# Redesigning a minibinder against an ABC transporter Uup C-terminal domain-containing protein

Target, a metagenomic sequence that may be one domain of the protein: MEDLNELQKSIPSGGSATSTIADSQGVVSDNKLSYEAQKELNKKIKKMEKQVADCEKAIEELESAIAIVETKMGTVEGASDMSLYEQHQKLKMQLDRTVEEWEQSSIELDEIKTNG

Starting binder, 73 residues: KKKQKKKKSKKNKSKRKRLKQRMSQQKKRQAALAKKIKKLLKLAAAKGGGAKEILEFAKEYIRKLKEDMRKRQ

A model of the two together, with the target as the first chain:
């Protein structure tokens, strides 16, 4: 009787062998819930980290594409090319949206990591 | 507040500062581009031909570009 209580008290993961199902089930249930909650949190963190990284990569690609279009617009032929003006406007709109996504995802990621 | 976000906030602050710097350089480049386009089309319009119509279209585009830069502030 006392031996079971001491083992139950001292080592939830180790002492479970003696007091077995009832105490192990309680401790295992808490560990399983904590493990599943931590696993879900880690999954969400990885998802948000990927979103932030994807935004950063997209921003760099959009900046490069905008620079290429702007170089063409600065030539005699490009200054008269209506499609370059449209492309420039579309790329700038995409860049603005992606920067906004990056900011939102970065804030959300920071909050998740602080609260985790 | 400062203890919770100190380390993470510093990393995000550095990235945001670098992005702001790149956006500022982009704005400067676009302002220079607008001046260059205006000069090119003004010269083309002085020579005559269809360049006058393209100049009017480009003026409207440049106006929209300047308006868009104001909205981002």
């Amino acid at each position: 009787m006392e031996d079971l209580n001491e083992l139950q008290k001292s080592i939830p993961s180790g002492g479970s062998a003696t007091s077995t199902i009832a105490d192990s089930q309680g401790v295992v249930s808490d560990n399983k819930l904590s493990y599943e909650a931590q696993k879900e949190l880690n999954k969400k963190i990885k998802k948000m980290e990927k979103q932030v990284a994807d935004c950063e990569k997209a921003i760099e690609e959009l900046e490069s594409a905008i620079a290429i279009v702007e170089t063409k617009m600065g030539t005699v032929e490009g200054a008269s090319d209506m499609s370059l003006y449209e492309q420039h406007q579309k790329l700038k709109m995409q860049l603005d949206r992606t920067v906004e996504e990056w900011e939102q995802s970065s804030i959300e990621l920071d909050e998740i990591k602080t609260n985790g | 507040k400062k203890k919770q976000k100190k380390k993470k906030s510093k990393k995000n602050k550095s990235k945001r500062k670098r992005l702001k710097q790149r956006m500022s350089q982009q704005k400067k480049r676009q302002a220079a581009l607008a001046k260059k386009i205006k000069k090119l089309l003004k010269l083309a319009a002085a020579k005559g031909g269809g360049a006058k119509e393209i100049l009017e279209f480009a003026k409207e585009y440049i106006r929209k570009l300047k308006e868009d830069m104001r909205k981002r502030q």

The site was a long, mostly helical stretch of the target. It ran from acidic Glu56, Glu63 and Glu70, past Met73 and a turn around Ala79, and back along Tyr85, His88, Lys92, Leu95, Val99 and Trp102 to Asp110. The binder lay against it with two helices.

Nothing was measured: every structure and binding effect here came from computational prediction. Each design changed binder residues in the reference, meaning the best design so far, initially the starting binder.

## Design 1: Arg22→Lys and Arg72→Met

Arg22, in helix 1, formed a salt bridge with target Glu63, and Arg72, in helix 2, formed one with target Asp96. In the prediction, the variant looked like a far worse binder than the reference.

It had no reliable placement on the target. Methionine cannot form a salt bridge and lysine offers fewer hydrogen bonds than arginine, so either change could have contributed.

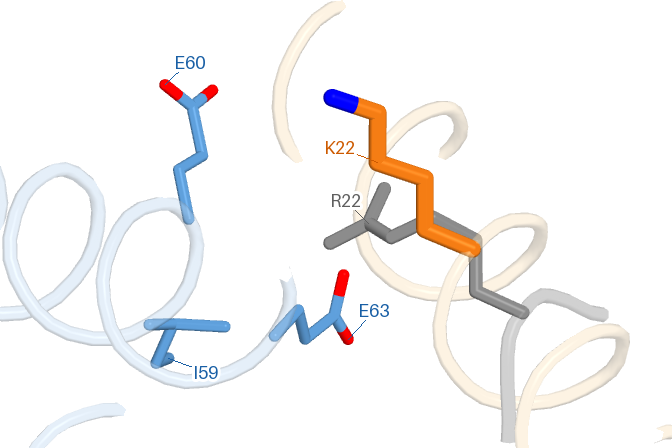
Arg22→Lys near target Ile59, Glu60 and Glu63, with the old side chain in gray, the new one in orange and target residues in blue. These views use one predicted model apiece and draw its polar contacts as dashes; the text counts only contacts that most of the models share.

## Design 2: Gln26→Val and Leu41→Thr

Both positions lay in helix 1, where Gln26 grazed target Ile66 and Leu95, and Leu41 rested on target Ala79. Predicted affinity fell sharply relative to the reference.

The binding mode became uncertain. Valine and threonine both branch at the β-carbon, which helices tend to disfavor, and threonine may also have covered the target's alanine poorly.

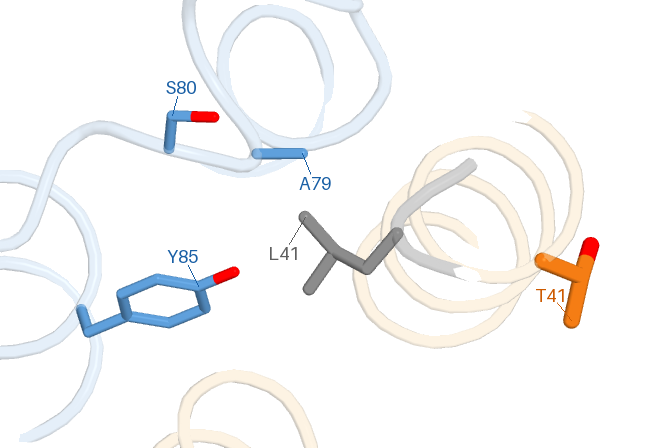
Leu41→Thr, overlaid on the reference pose, near target Ala79, Ser80 and Tyr85.

## Design 3: Gln30→Ser

Gln30, in helix 1, hydrogen-bonded to target Glu70 and Lys92 and lay against target His88. Next to the reference, the variant was predicted to bind worse.

No dependable complex emerged, and this time a single change was responsible. Glutamine's amide can donate a hydrogen bond to an acid while accepting one from a lysine; serine was probably too short to span that gap.

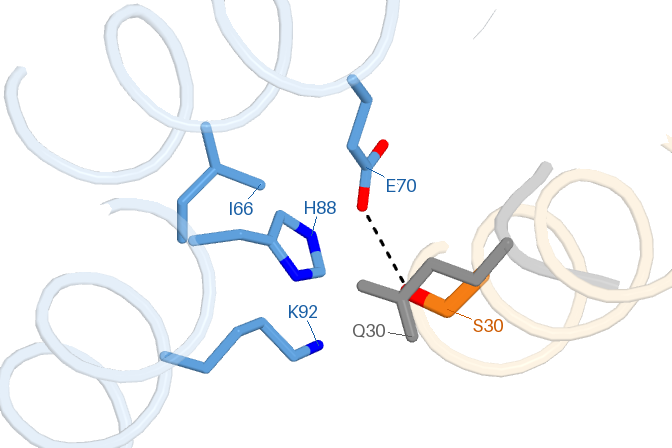
Gln30→Ser among target Ile66, Glu70, His88 and Lys92.

## Design 4: Leu33→Glu and Ile54→Leu

Leu33, in helix 1, sat against target Glu70 and Met73, while Ile54, in helix 2, touched target Ser80. The computed call was that binding went far down.

The binder found no clear position. A carboxylate beside the target's glutamate and nonpolar methionine seemed the likelier problem, though the milder change at 54 was not tested separately.

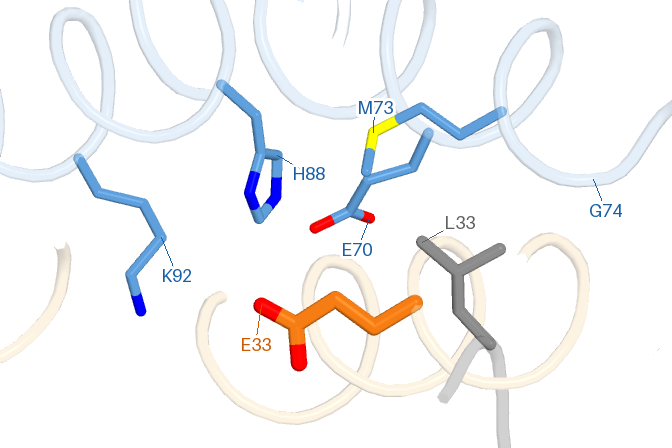
Leu33→Glu, superimposed on the reference pose, near target Glu70, Met73 and Gly74.

## Design 5: Arg16→Lys and Arg22→Lys

In helix 1, Arg16 lay on target Trp102 and Arg22 paired with target Glu63. As modelled, the variant looked like a much weaker binder than the reference.

Its docking was unresolved although both charges were kept, suggesting that arginine's reach or flat guanidinium group mattered. Arg22→Lys was shared with design 1, which made it a suspect without isolating it.

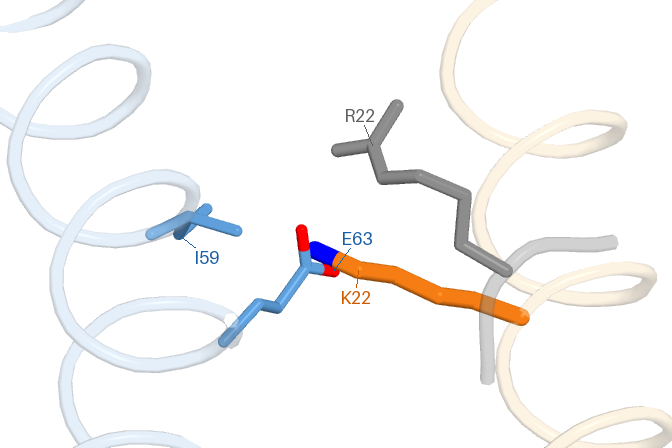
Arg22→Lys, overlaid on the reference pose, near target Ile59 and Glu63.

## Design 6: Leu33→Phe and Leu65→Glu

Leu33 contacted target Glu70 and Met73, and Leu65, in helix 2, leaned on target Lys92. Expected affinity dropped steeply from that of the reference.

No trustworthy arrangement was obtained. Phenylalanine may have been too bulky at 33. Glutamate at 65 could in principle have paired with the target's lysine, but it removed nonpolar surface from beside that side chain.

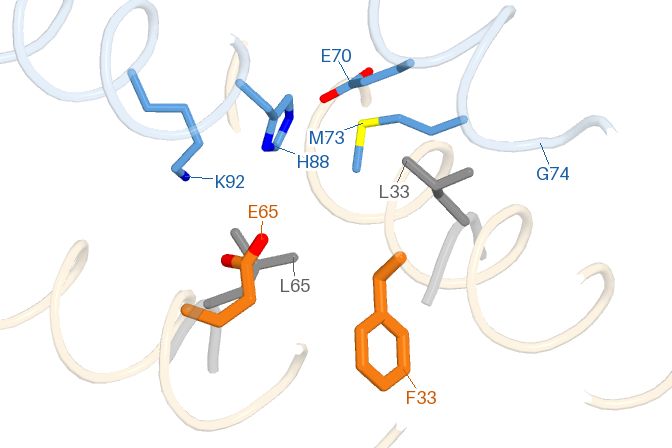
Leu33→Phe and Leu65→Glu, placed on the reference pose, with target Glu70, Met73, His88 and Lys92.

## Design 7: Leu33→Glu and Asp68→Glu

Leu33 covered target Glu70 and Met73. Asp68, in helix 2, formed a salt bridge with target Lys92 but sat near the like charge of target Asp96. Compared with the reference, the variant was predicted to bind far worse.

The complex was again poorly defined. Since the change at 68 only lengthened an acid, charge repulsion at 33 was the more plausible cause.

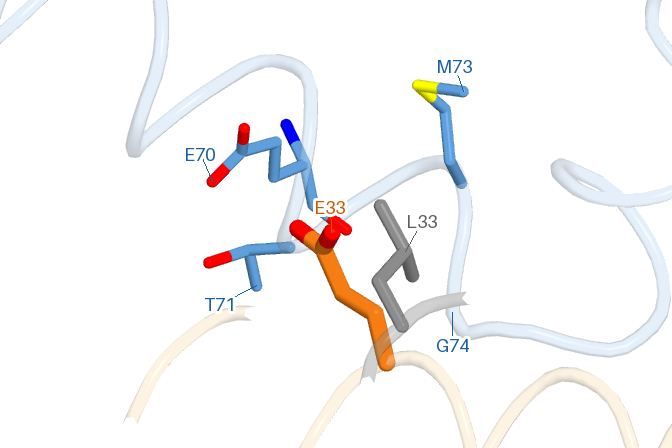
Leu33→Glu, overlaid on the reference pose, near target Glu70, Thr71, Met73 and Gly74.

## Design 8: Met23→Glu and Phe57→Tyr

Met23, in helix 1, met target Leu95, and Phe57, in helix 2, nestled against target Met82 and Tyr85. The prediction put binding far down.

The binder's position could not be established. Both changes brought polar groups into nonpolar contacts, where shedding water was probably costly.

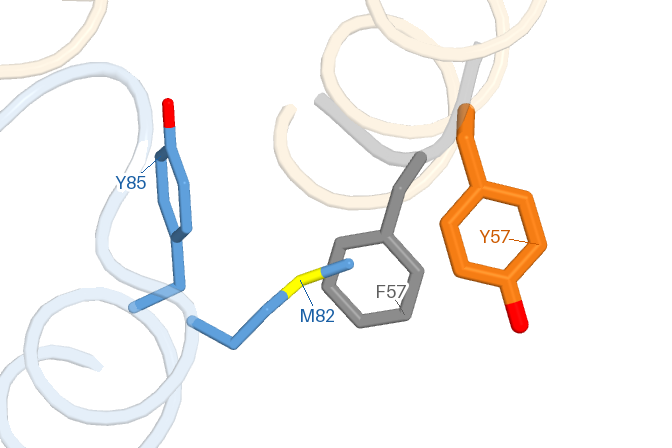
Phe57→Tyr, superimposed on the reference pose, beside target Met82 and Tyr85.

## Design 9: Leu19→Met

Leu19, in helix 1, rested on target Val99. The variant looked like a better binder than the reference in the prediction, and it became the new reference.

Met19 reached target Ile59 and Trp102 instead, probably because its longer, flexible chain could span these nonpolar residues. Binder Asn12 gained contact with target Asp110, and binder Arg16 hydrogen-bonded to target Ser106, while binder Lys15 left the tryptophan.

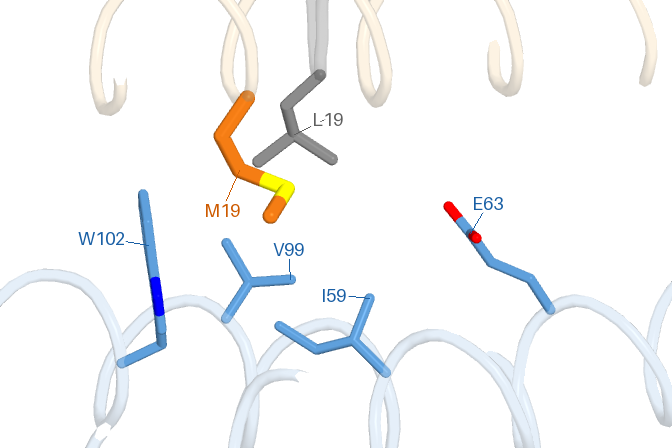
Leu19→Met among target Ile59, Glu63, Val99 and Trp102.

## Design 10: Leu33→Glu and Leu40→Ser

Leu33 still lay on target Glu70 and Met73, and Leu40, further along helix 1, covered target Gly74, Thr75 and Ala79. Computed affinity fell far below that of the reference.

No convincing pose remained, as in the earlier designs with glutamate at 33. Serine's small size may also have left the target's turn uncovered.

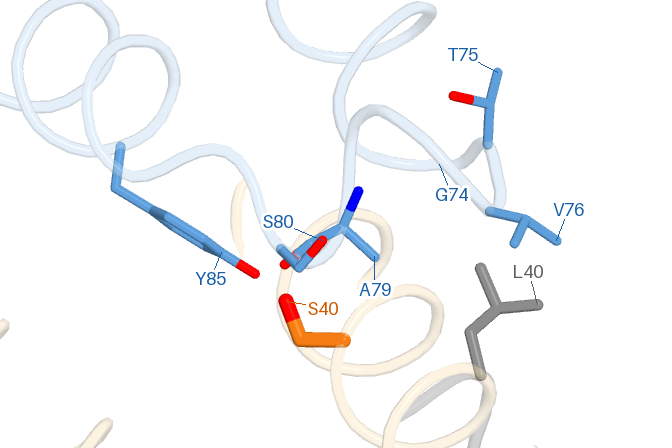
Leu40→Ser, overlaid on the reference pose, near target Gly74, Thr75, Val76 and Ala79.

## Design 11: Leu33→Thr and Asp68→Tyr

Leu33 touched target Glu70 and Met73, whereas Asp68 had no consistent target contact in this reference. Next to the reference, the variant was expected to bind much worse.

Its placement was unreliable. Acidic, aromatic and small polar replacements at 33 had now all accompanied large predicted losses. This suggested a need for leucine's size and nonpolar character, although each came with a second change.

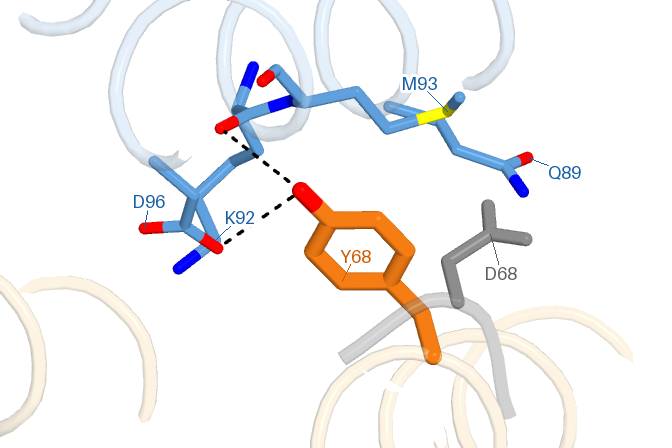
Asp68→Tyr near target Gln89, Lys92, Met93 and Asp96.

## Design 12: Leu40→Asn and Ile54→Phe

Leu40 lay over target Gly74, Thr75 and Ala79, while Ile54 no longer touched the target consistently. The computed call was that binding went up, and both changes entered the reference.

Asn40 hydrogen-bonded to the backbone of target Gly74 and Thr75 and touched target Val76. Phe54 spread across target Ala79, Ser80, Asp81, Met82 and Tyr85, and binder Ala58 also met that tyrosine. An amide suited to exposed backbone and a ring large enough to fill the space could each have helped. The gain came despite losing binder Arg72's salt bridge to target Asp96.

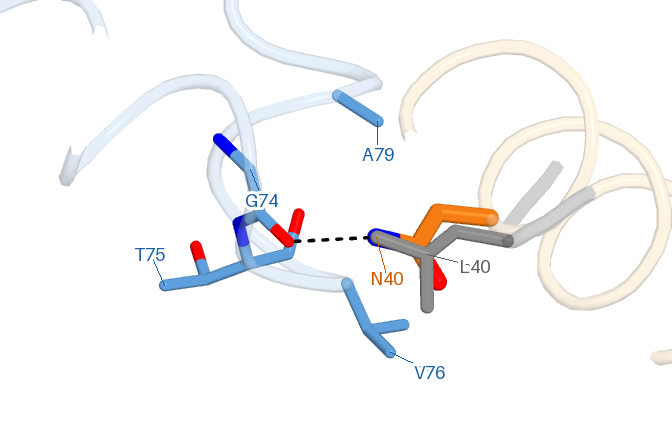
Leu40→Asn beside target Gly74, Thr75, Val76 and Ala79.

## Design 13: Gln26→Arg and Glu60→Ser

Gln26 brushed target Glu63, Ile66 and Leu95; the binder's Glu60, in helix 2, had no regular target contact. The modelled variant looked like a worse binder than the reference.

Arg26 lay against target Glu63 and Leu95 without forming a salt bridge, and Ser60 made no lasting contact. Binder Gln30 lost its hydrogen bond to target Glu70 and its contact with target His88, so the arginine may have disturbed a useful neighbor.

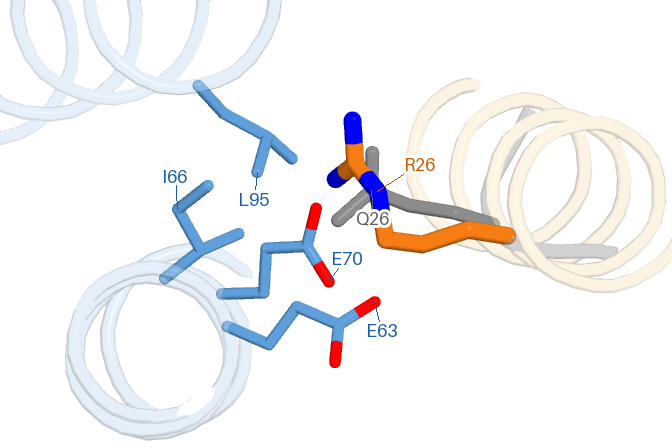
Gln26→Arg among target Glu63, Ile66, Glu70 and Leu95.

## Design 14: Asn12→Leu and Ile37→Leu

In helix 1, Asn12 hydrogen-bonded to target Asp110 and Ile37 touched target Met73. Predicted affinity rose relative to the reference, and both changes were carried forward.

Leu12 gave up the hydrogen bond but covered target Ser106, Ile107 and Asp110. Leu37 reached target Ala79 and Tyr85 as well as Met73. Binder Arg16 traded target Ser106 for a salt bridge with target Glu103, and binder Met19 added target Val99. Broader nonpolar contact at either changed position was a plausible explanation.

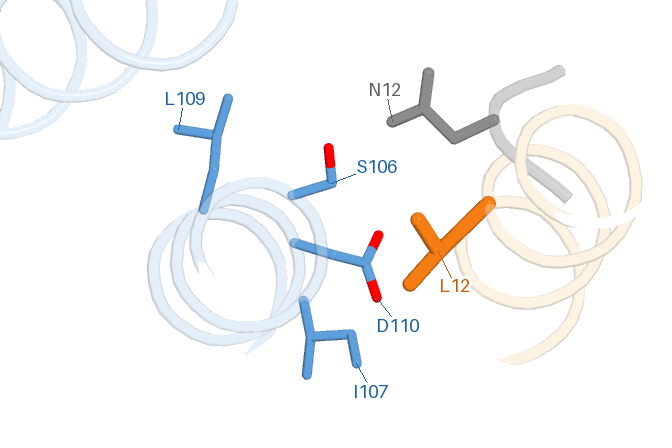
Asn12→Leu near target Ser106, Ile107, Leu109 and Asp110.

## Design 15: Arg16→Lys and Tyr61→Thr

Arg16 lay along target Trp102 and Ile107 and paired with target Glu103. Tyr61, in helix 2, contacted target Tyr85, His88 and Gln89, hydrogen-bonding to the histidine and the glutamine's backbone. Against the reference, the variant was predicted to bind worse.

Lys16 kept the salt bridge and tryptophan contact but lost target Ile107. Thr61 retained only target Tyr85. Losing the ring and its hydrogen bonds was probably the greater cost.

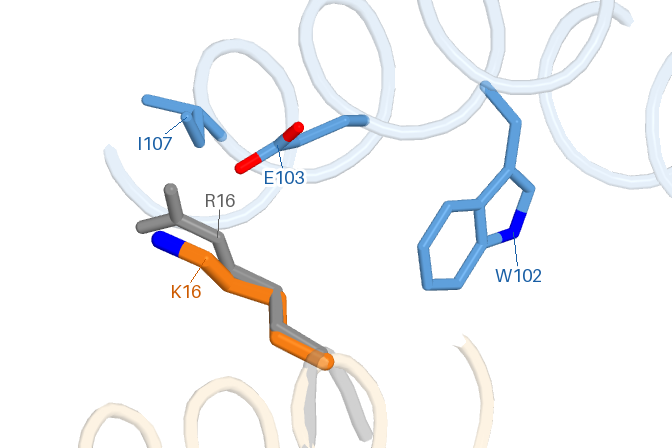
Arg16→Lys beside target Trp102, Glu103 and Ile107.

## Design 16: Arg16→Met and Gly50→Ile

Arg16 contacted target Trp102, Glu103 and Ile107, with a salt bridge to the glutamate. Gly50, in the loop between the binder's helices, had no stable target contact. The prediction put binding up, and this variant became the reference.

Met16 touched the same residues without the salt bridge, suggesting that coverage mattered more there than charge. Binder Ser9 gained hydrogen bonds to target Asp110, while binder Asn40 lost its bond to target Thr75. Ile50 made no steady contact, leaving any contribution from it unexplained.

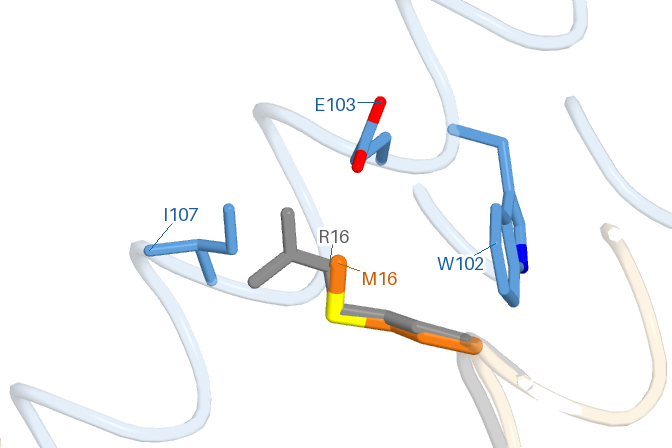
Arg16→Met beside target Trp102, Glu103 and Ile107.

## Design 17: Leu37→Val and Leu65→Val

Leu37 sat among target Met73, Ala79 and Tyr85, and Leu65 leaned on target Lys92. The variant looked like a worse binder than the reference in the prediction.

Val37 lost target Ala79, and Val65 only skimmed target Lys92. Binder Tyr61 lost its backbone hydrogen bond to target Gln89. New contacts from binder Lys36 to target Gly74 and from Tyr61 to target Met73 apparently did not compensate for the shorter side chains.

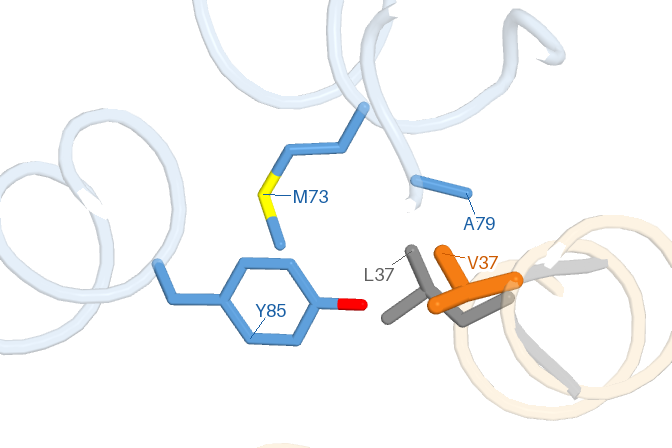
Leu37→Val among target Met73, Ala79 and Tyr85.

## The best design

Design 16 was best overall, with a confidently modelled interface and far better predicted binding than the start. It carried Asn12→Leu, Arg16→Met, Leu19→Met, Ile37→Leu, Leu40→Asn, Gly50→Ile and Ile54→Phe.

Final binder: KKKQKKKKSKKLKSKMKRMKQRMSQQKKRQAALAKKLKKNLKLAAAKGGIAKEFLEFAKEYIRKLKEDMRKRQ

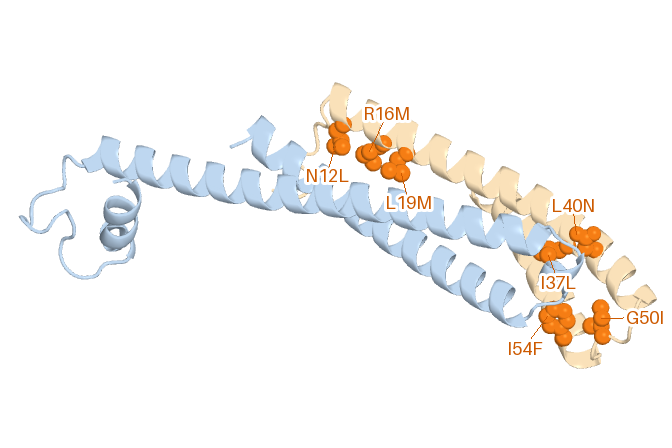
The final complex, with the target in pale blue, the binder in pale orange and side chains that differ from the start as orange spheres.

## What this target wanted

The predictions favored a nonpolar stripe along the binder's first helix: Leu12, Met16, Met19 and Met23 over target Ile59, Leu95, Val99, Trp102 and Ile107. Around target Met73, Ala79, Met82 and Tyr85, they favored leucines at binder positions 33, 37 and 41 and aromatic rings at 54, 57 and 61.

Favored polar groups had specific partners: binder Gln30 between target Glu70 and Lys92, binder Asn40 at the target's turn backbone, binder Tyr61 at target His88, and binder Arg22 at target Glu63.

The predictions argued against acids at binder positions 23 and 33, and against shortening positions 30, 37, 61 and 65. Only the changes at 19 and 30 were tested alone, so the other preferences were inferred from contacts and paired changes.